# Designing a minibinder against a PadR domain

The target is the transcription regulator PadR N-terminal domain-containing protein from Bacillota.

Target sequence: MTDKDTPLTEAVYYILLALRKPNHGYGIIQEVERLTGGRVMLGAGTLYGAIQTLEKKMWIEIYSVDTASRKKKEYVITDRGRAAFEAERARLKELLRNAELMEELE

Starting binder: SAAEAAEDEIVDGFVELLDDLLEFAAEEMTEAELEEWAEKQYKSAAKGLSRRGKRRLHRLVRRALRRVLRRMRRRRQ

Folding the sequences together gives this model.
Amino acid sequence: MTDKDTPLTEAVYYILLALRKPNHGYGIIQEVERLTGGRVMLGAGTLYGAIQTLEKKMWIEIYSVDTASRKKKEYVITDRGRAAFEAERARLKELLRNAELMEELE
Amino acid sequence: SAAEAAEDEIVDGFVELLDDLLEFAAEEMTEAELEEWAEKQYKSAAKGLSRRGKRRLHRLVRRALRRVLRRMRRRRQ
């Protein structure tokens, strides 16, 4: 994980989290909504842009293609994507810790 | 022009994804809900497109939606 890959957008963060297990595009939208209590409701446009970017970075990959129907792609996070996600998670922990330390110094 | 071709490519890729999304969403939504959802996705995705791009996107979204709605109606017969 390099400095050119951080910070992740909130959408990318949650999409990677929703792809810990193979999932299709609509399922990602539903999982992100569920995880955030309805606060994050991904639009199809945001999802498309994120998928294009994440595939280009090899952070996600196509897991399966349903040949019985022409459009049932699933995606899943890769090892590179997991590394990127964990680096962002560490960055967020540092930010929170520093804010908490500042409050303690009041 | 090159700008129009680039916009068309973005629109086409988006519509390909949206077609997949509509097929899955149709399993969980009524026809009215799906129509509303698709229109919402169009409005969000249309931001930043040229007037030509918006019209083209809307046409393609409506076409995809009609295909899925027809499929839903046949299953109910």

Every structure and binding change here comes from a computer prediction of the variant's interface, not from measurement.

## 1. G53S

How does G53S affect the binder's recognition of the target? Predicted recognition suffers, so the starting design remains the incumbent, the best design so far. Position 53 lies in the binder's third helix, and neither glycine nor serine makes lasting contact with the target. The contacts don't explain the loss.

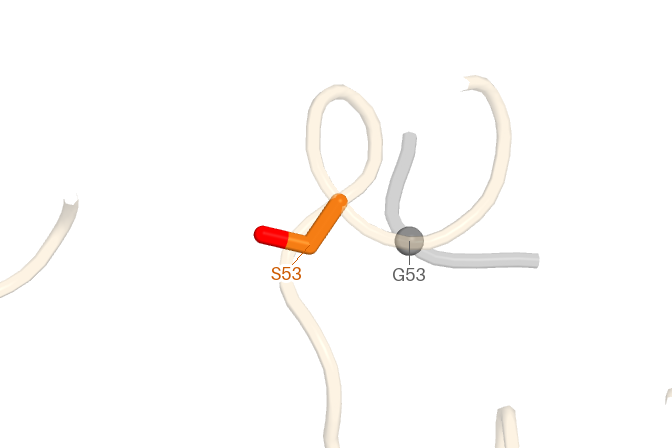
G53S, with no target residue close enough to draw; close-ups show old side chains in gray, new ones in orange and target residues in blue. In every panel, a dashed line is a polar contact in that particular model; a bond that most other predictions lack is treated as absent in the text.

## 2. R67H

Would you expect R67H to destabilise the complex? No, predicted stability stays about the same, and the incumbent stands. This third-helix position has no persistent target contact with either side chain, which may be why arginine's charge seems dispensable.

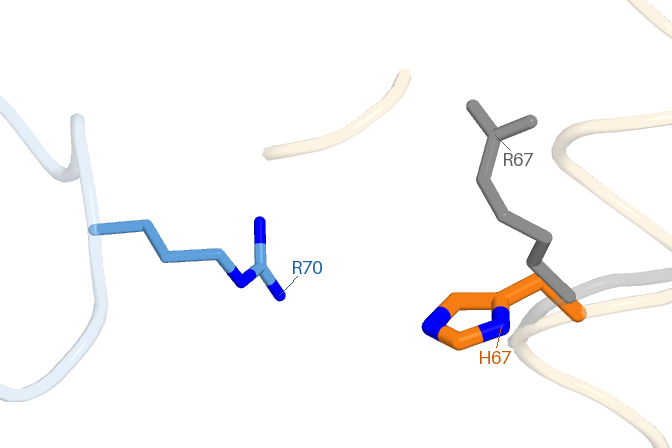
R67H beside target R70.

## 3. A45L

Does A45L favour or disfavour binding? It is predicted to favour binding, and the variant becomes the incumbent. In the binder's second helix, alanine makes no consistent contact, whereas leucine reaches target A44 and G45. Binder S44 also gains a hydrogen bond to the backbone of target G45, while binder F14 loses touch with both target residues.

Alanine and glycine leave the target's backbone accessible, and a larger nonpolar side chain plausibly covers that patch well.

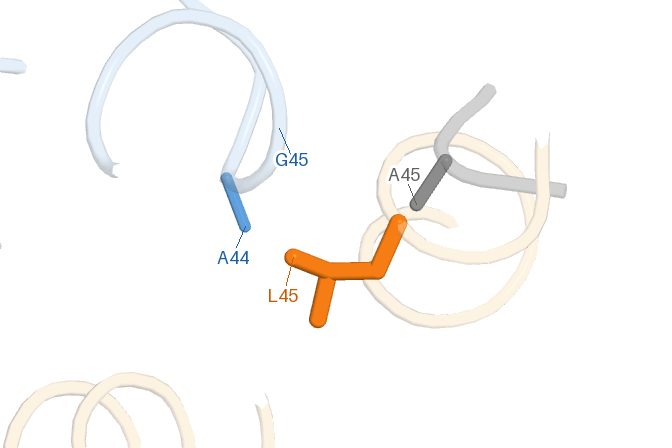
A45L with target A44 and G45.

## 4. F24V and L45S

Imagine the incumbent with F24V and L45S: how would its affinity compare? Predicted affinity is far lower. Binder F24, in the first helix, lies against target H24, Y26 and K72, while L45 covers target A44 and G45. With valine and serine, the model cannot place the binder reliably. Both mutations remove nonpolar surface, a likely cause, but their effects can't be separated.

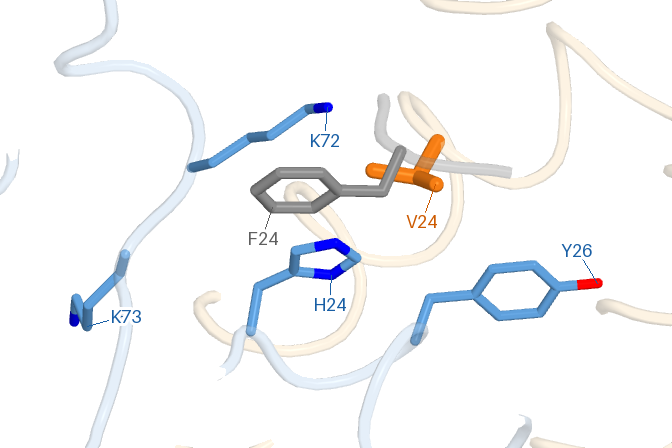
F24V with target H24, Y26, K72 and K73.

## 5. E23A and M29A

What do E23A and M29A together do to recognition? It suffers badly in the prediction. The binder's first-helix E23 only grazes target R70, and alanine there grazes K72 instead. M29, in the following loop, rests against target Y26, a contact alanine cannot keep. Binder S44 also loses its hydrogen bond.

Methionine's flexible side chain suits an aromatic ring, so its loss could matter, though the pair doesn't isolate it.

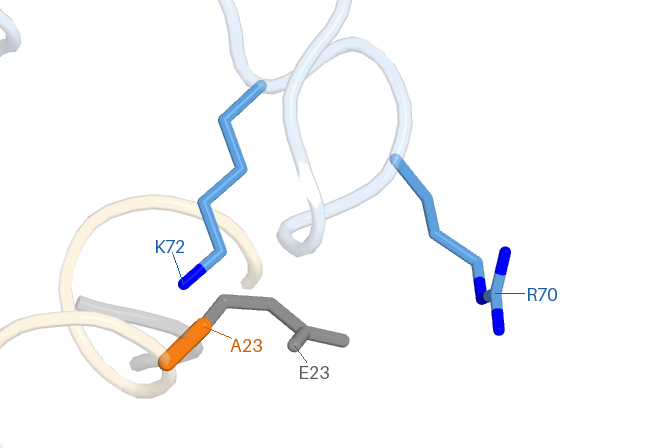
E23A with target R70 and K72.

## 6. L17I

Is L17I likely to destabilise the complex? Yes, the model predicts a much less stable complex. In the binder's first helix, L17 leans on target Y48. Isoleucine keeps that contact and adds target L47, which binder L21 now touches too, but the S44 hydrogen bond disappears.

Leucine and isoleucine are the same size and branch at different points, so this site may be sensitive to exact shape.

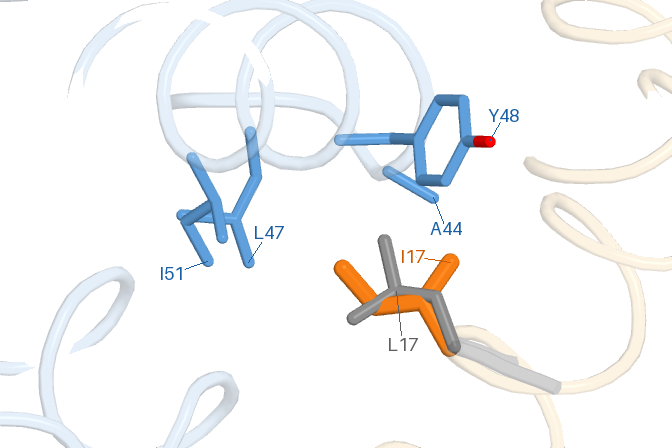
L17I with target A44, L47, Y48 and I51.

## 7. F14I and A25L

Do F14I and A25L help or hinder binding? Together they are predicted to hinder it severely. Both sit in the binder's first helix, where F14 meets target Y48 and A25 meets target Y26. The variant has no dependable docked position. Leucine might crowd Y26, or isoleucine might fit Y48 poorly; either or both could be responsible.

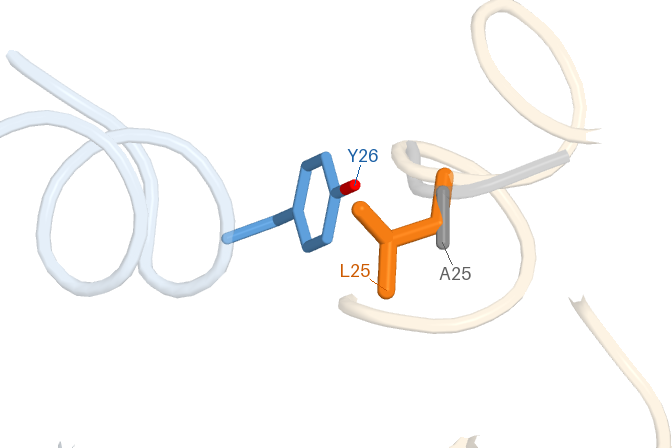
A25L, laid onto the earlier design's pose, with target Y26.

## 8. L17V

Suppose the only change is L17V: where does affinity go? Far below the incumbent's, according to the prediction. Leucine contacts target Y48, but with the shorter valine no convincing complex emerges. As with isoleucine, being hydrophobic doesn't seem to be enough to replace leucine here.

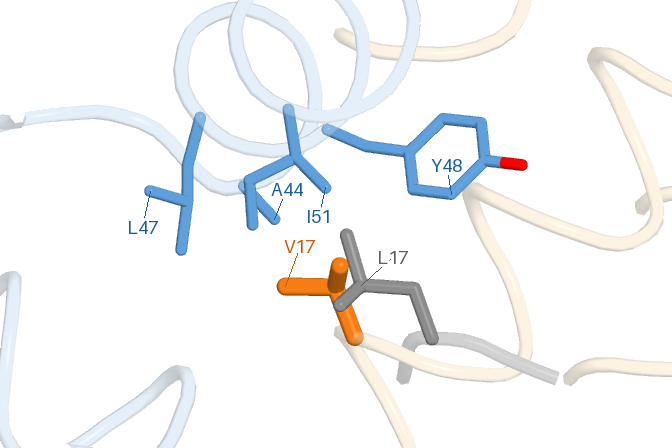
L17V with target A44, L47, Y48 and I51.

## 9. E23R

What is the effect of E23R on recognition? Predicted recognition looks essentially the same, and the incumbent stays. Glutamate brushes target R70, while arginine has no regular partner. Tolerating a charge reversal suggests that position 23 contributes little, which makes M29A the likelier, though unconfirmed, cause of the loss in variant 5.

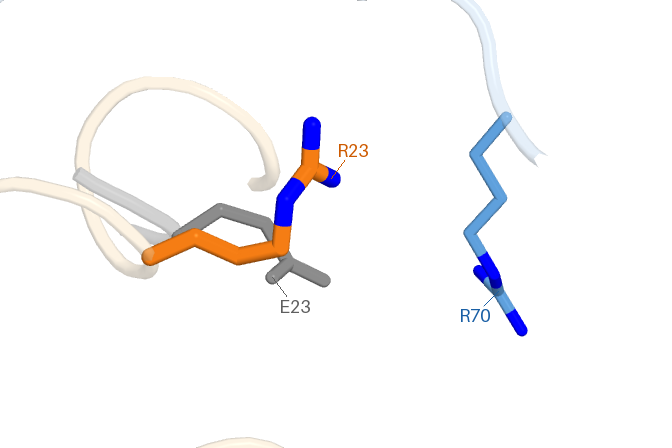
E23R beside target R70.

## 10. L21H and E23V

Should L21H with E23V destabilise the complex? Yes, the expected loss of stability is large. The binder's first-helix L21 nestles among target G25, Y26, I29 and A44, whereas E23 just skims R70. After both mutations, the binder's placement is uncertain.

Polar histidine seems a poor match for that largely nonpolar patch. Valine is also a weak helix former, however, so E23V may share the blame.

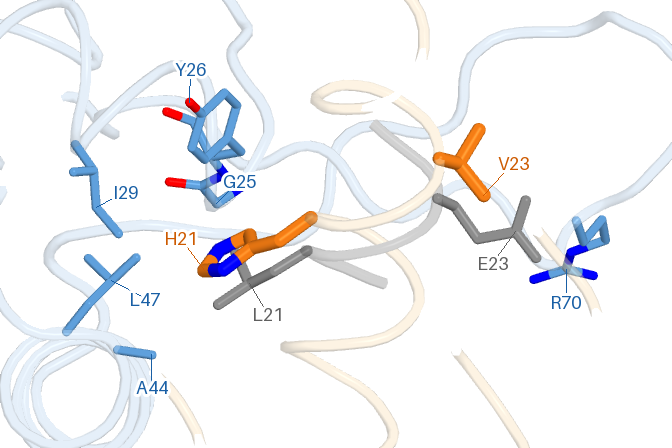
L21H and E23V with target G25, Y26, I29, A44, L47 and R70.

## 11. F24G and Q41N

Is binding favoured by F24G and Q41N? No, the model disfavours the pair. Glycine gives up F24's contacts with target H24 and K72 and retains only a faint touch on Y26. In the second helix, asparagine preserves both Q41's contact with target A44 and its hydrogen bond to that residue's backbone. Binder D20 gains a hydrogen bond to the backbone of target G25.

The missing aromatic ring is a plausible cause, although neither mutation is tested alone.

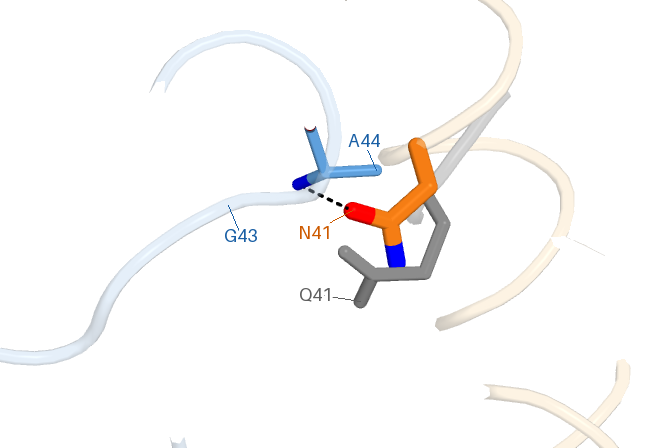
Q41N with target G43 and A44.

## 12. D20E

Picture the incumbent with just D20E: how does its affinity compare? The computed affinity is much lower. The binder's first-helix D20 lightly touches target K72 and K73, and with glutamate the model finds no trustworthy arrangement. Both acids should suit neighbouring lysines, so the contacts leave this large drop unexplained.

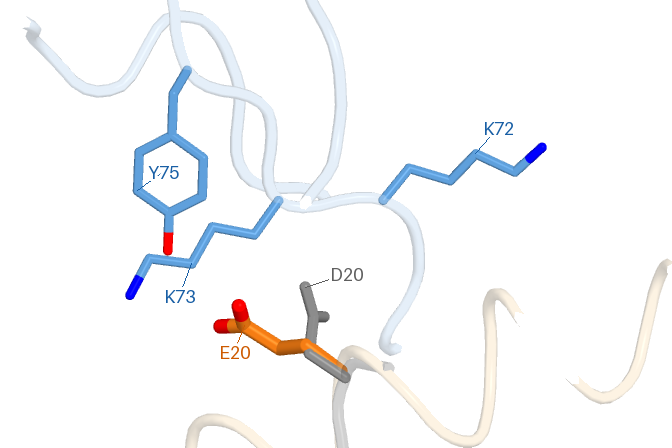
D20E, laid onto the earlier design's pose, with target K72, K73 and Y75.

## 13. F14N and L45A

How well does the binder recognise the target with F14N and L45A? Far less well, the prediction says. F14 lies against target Y48 and L45 against target A44 and G45, but the variant has no reliable binding position.

L45A undoes the earlier gain, yet the starting design docks with alanine there. That suggests additional harm from putting small, polar asparagine in place of F14's nonpolar ring.

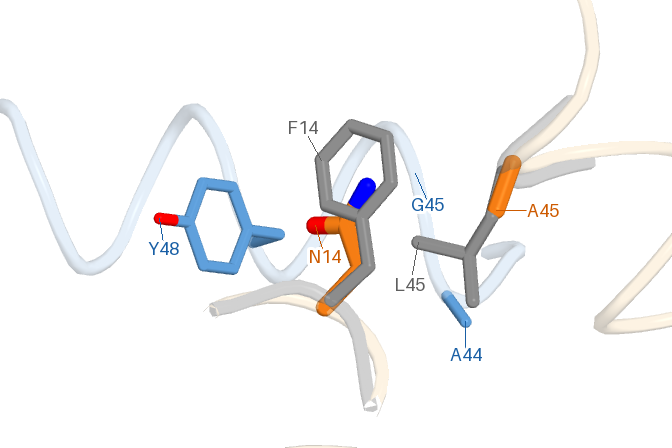
L45A and F14N, laid onto the earlier design's pose, with target A44, G45 and Y48.

## 14. A64I

Would A64I make the complex less stable? No, modelled stability is roughly unchanged, and the mutation is not kept. Neither alanine nor isoleucine at this third-helix position engages the target, so the added bulk presumably has nothing to offer the interface.

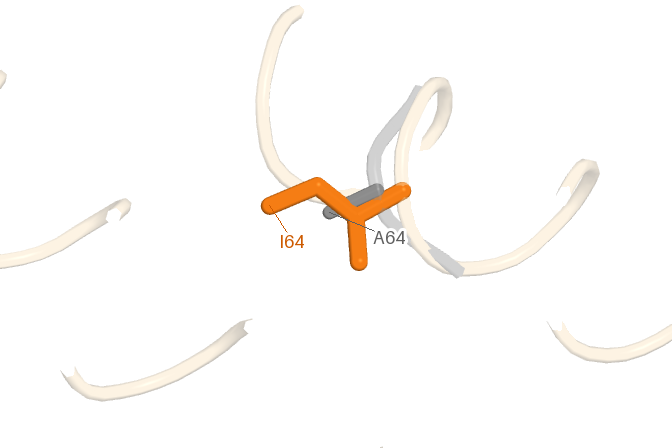
A64I, with no target residue close enough to draw.

## 15. D20Q

Does D20Q work for or against binding? Strongly against it, by prediction. Aspartate sits at the edge of target K72 and K73, while glutamine leaves the docking unresolved. Lost charge cannot be the whole explanation, since glutamate keeps the charge and also fares badly on this incumbent.

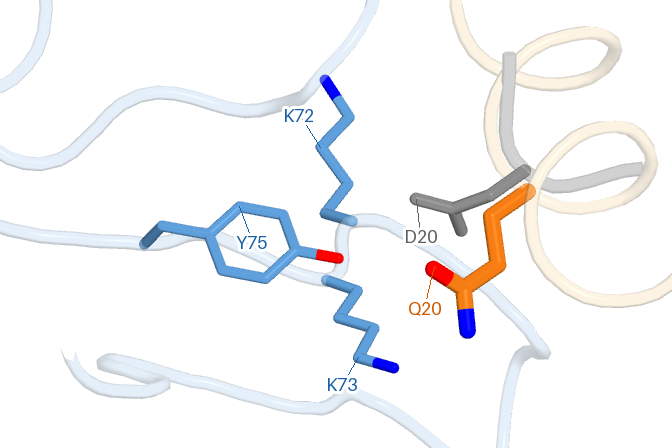
D20Q, laid onto the earlier design's pose, with target K72, K73 and Y75.

## 16. L17R

Take a binder that differs only by L17R: what happens to affinity? It is predicted to fall sharply. Leucine's contact with target Y48 gives way to a complex the model cannot settle. A long, charged side chain probably suits this nonpolar site poorly, consistent with a need for leucine's particular fit.

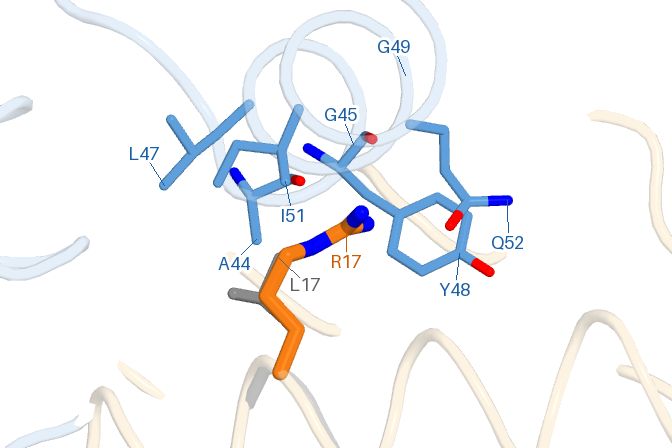
L17R, laid onto the earlier design's pose, with nearby target residues including A44, L47, Y48 and I51.

## 17. L17W

How does recognition respond to L17W? Predicted recognition suffers greatly. Where leucine meets target Y48, tryptophan also reaches A44, L47 and I51 and hydrogen bonds to Y75. Binder F14 regains target A44 and G45, and binder Q41 adds a backbone-to-backbone hydrogen bond with A44. However, binder L21 loses target I29 and A44, and the S44 hydrogen bond goes.

The large ring may make its own contacts at its neighbours' expense. More contacts need not mean a better fit.

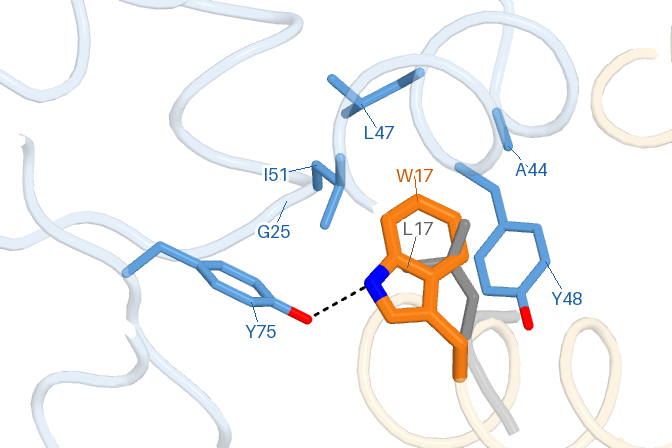
L17W with target G25, A44, L47, Y48, I51 and Y75.

## 18. S1G and F14M

Would you expect S1G and F14M to destabilise the complex? No, they are predicted to stabilise it, and this variant, still carrying A45L, becomes the incumbent. Position 1, at the binder's tip, has no lasting target contact before or after. Methionine keeps F14's contact with target Y48, while binder L21 loses target A44.

Flexible, nonpolar methionine may settle against the tyrosine more comfortably, but the contacts show no clear gain, and S1G could contribute.

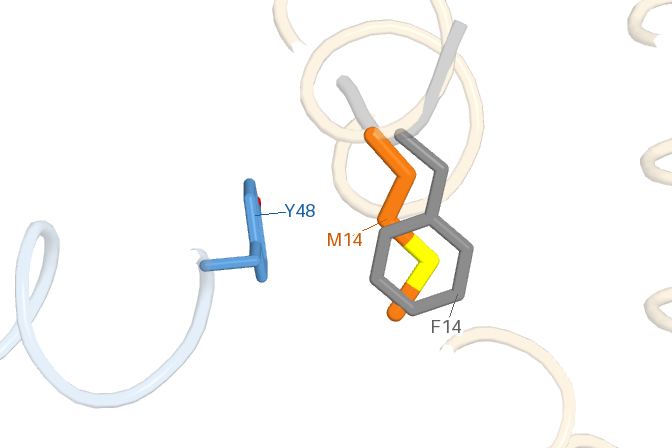
F14M with target Y48.

## 19. D20E

On this new incumbent, does D20E favour or disfavour binding? It is predicted to do neither, so aspartate stays. Both side chains rest against target K72, where a negative charge is a natural partner. The same mutation causes a large predicted loss in variant 12, so its effect appears to depend on the rest of the binder.

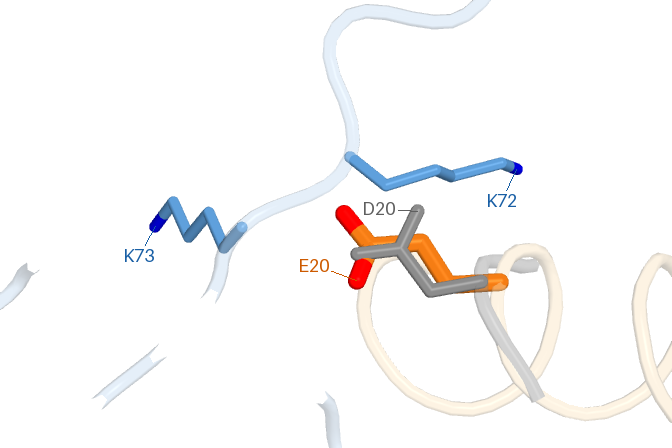
D20E with target K72 and K73.

## What this target wants

The best design is variant 18, carrying S1G, F14M and A45L. Its interface is modelled with confidence, and its predicted binding is far better than the starting design's.

Final binder: GAAEAAEDEIVDGMVELLDDLLEFAAEEMTEAELEEWAEKQYKSLAKGLSRRGKRRLHRLVRRALRRVLRRMRRRRQ

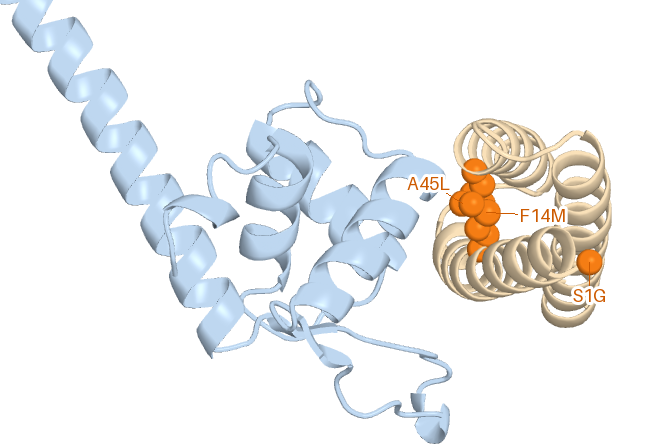
The final complex, with the target in pale blue, the binder in pale orange and side chains that differ from the start as orange spheres.

The predictions favour a nonpolar face on the binder's first helix. M14 meets target Y48, L17 meets L47 and Y48, and L21 fits against G25, Y26 and I29. Aromatic F24 covers target H24, Y26 and K71, and small A25 sits against Y26, which binder E28 and W37 also contact. The preference for L17 is the clearest; evidence for the other mutated positions on this face comes from paired changes.

On the second helix, the predictions favour leucine over alanine at 45, against target A44, G45 and Y48. Polar Q41 and S44 hydrogen bond to the backbone of target A44 and G45, respectively. Acidic residues line the edge: binder E16 forms a salt bridge with target K73, D20 meets K72, and E28 hydrogen bonds to Q30. Aspartate is the safest choice at 20, with glutamate tolerated only in the final background.

The predictions argue against replacing L17, introducing polar residues at 14, 21 or 45, shrinking F24 or M29, and enlarging A25, though only the first is tested alone. They are largely indifferent to E23R, A64I and R67H, but G53S shows that even a position away from the interface can carry a predicted cost.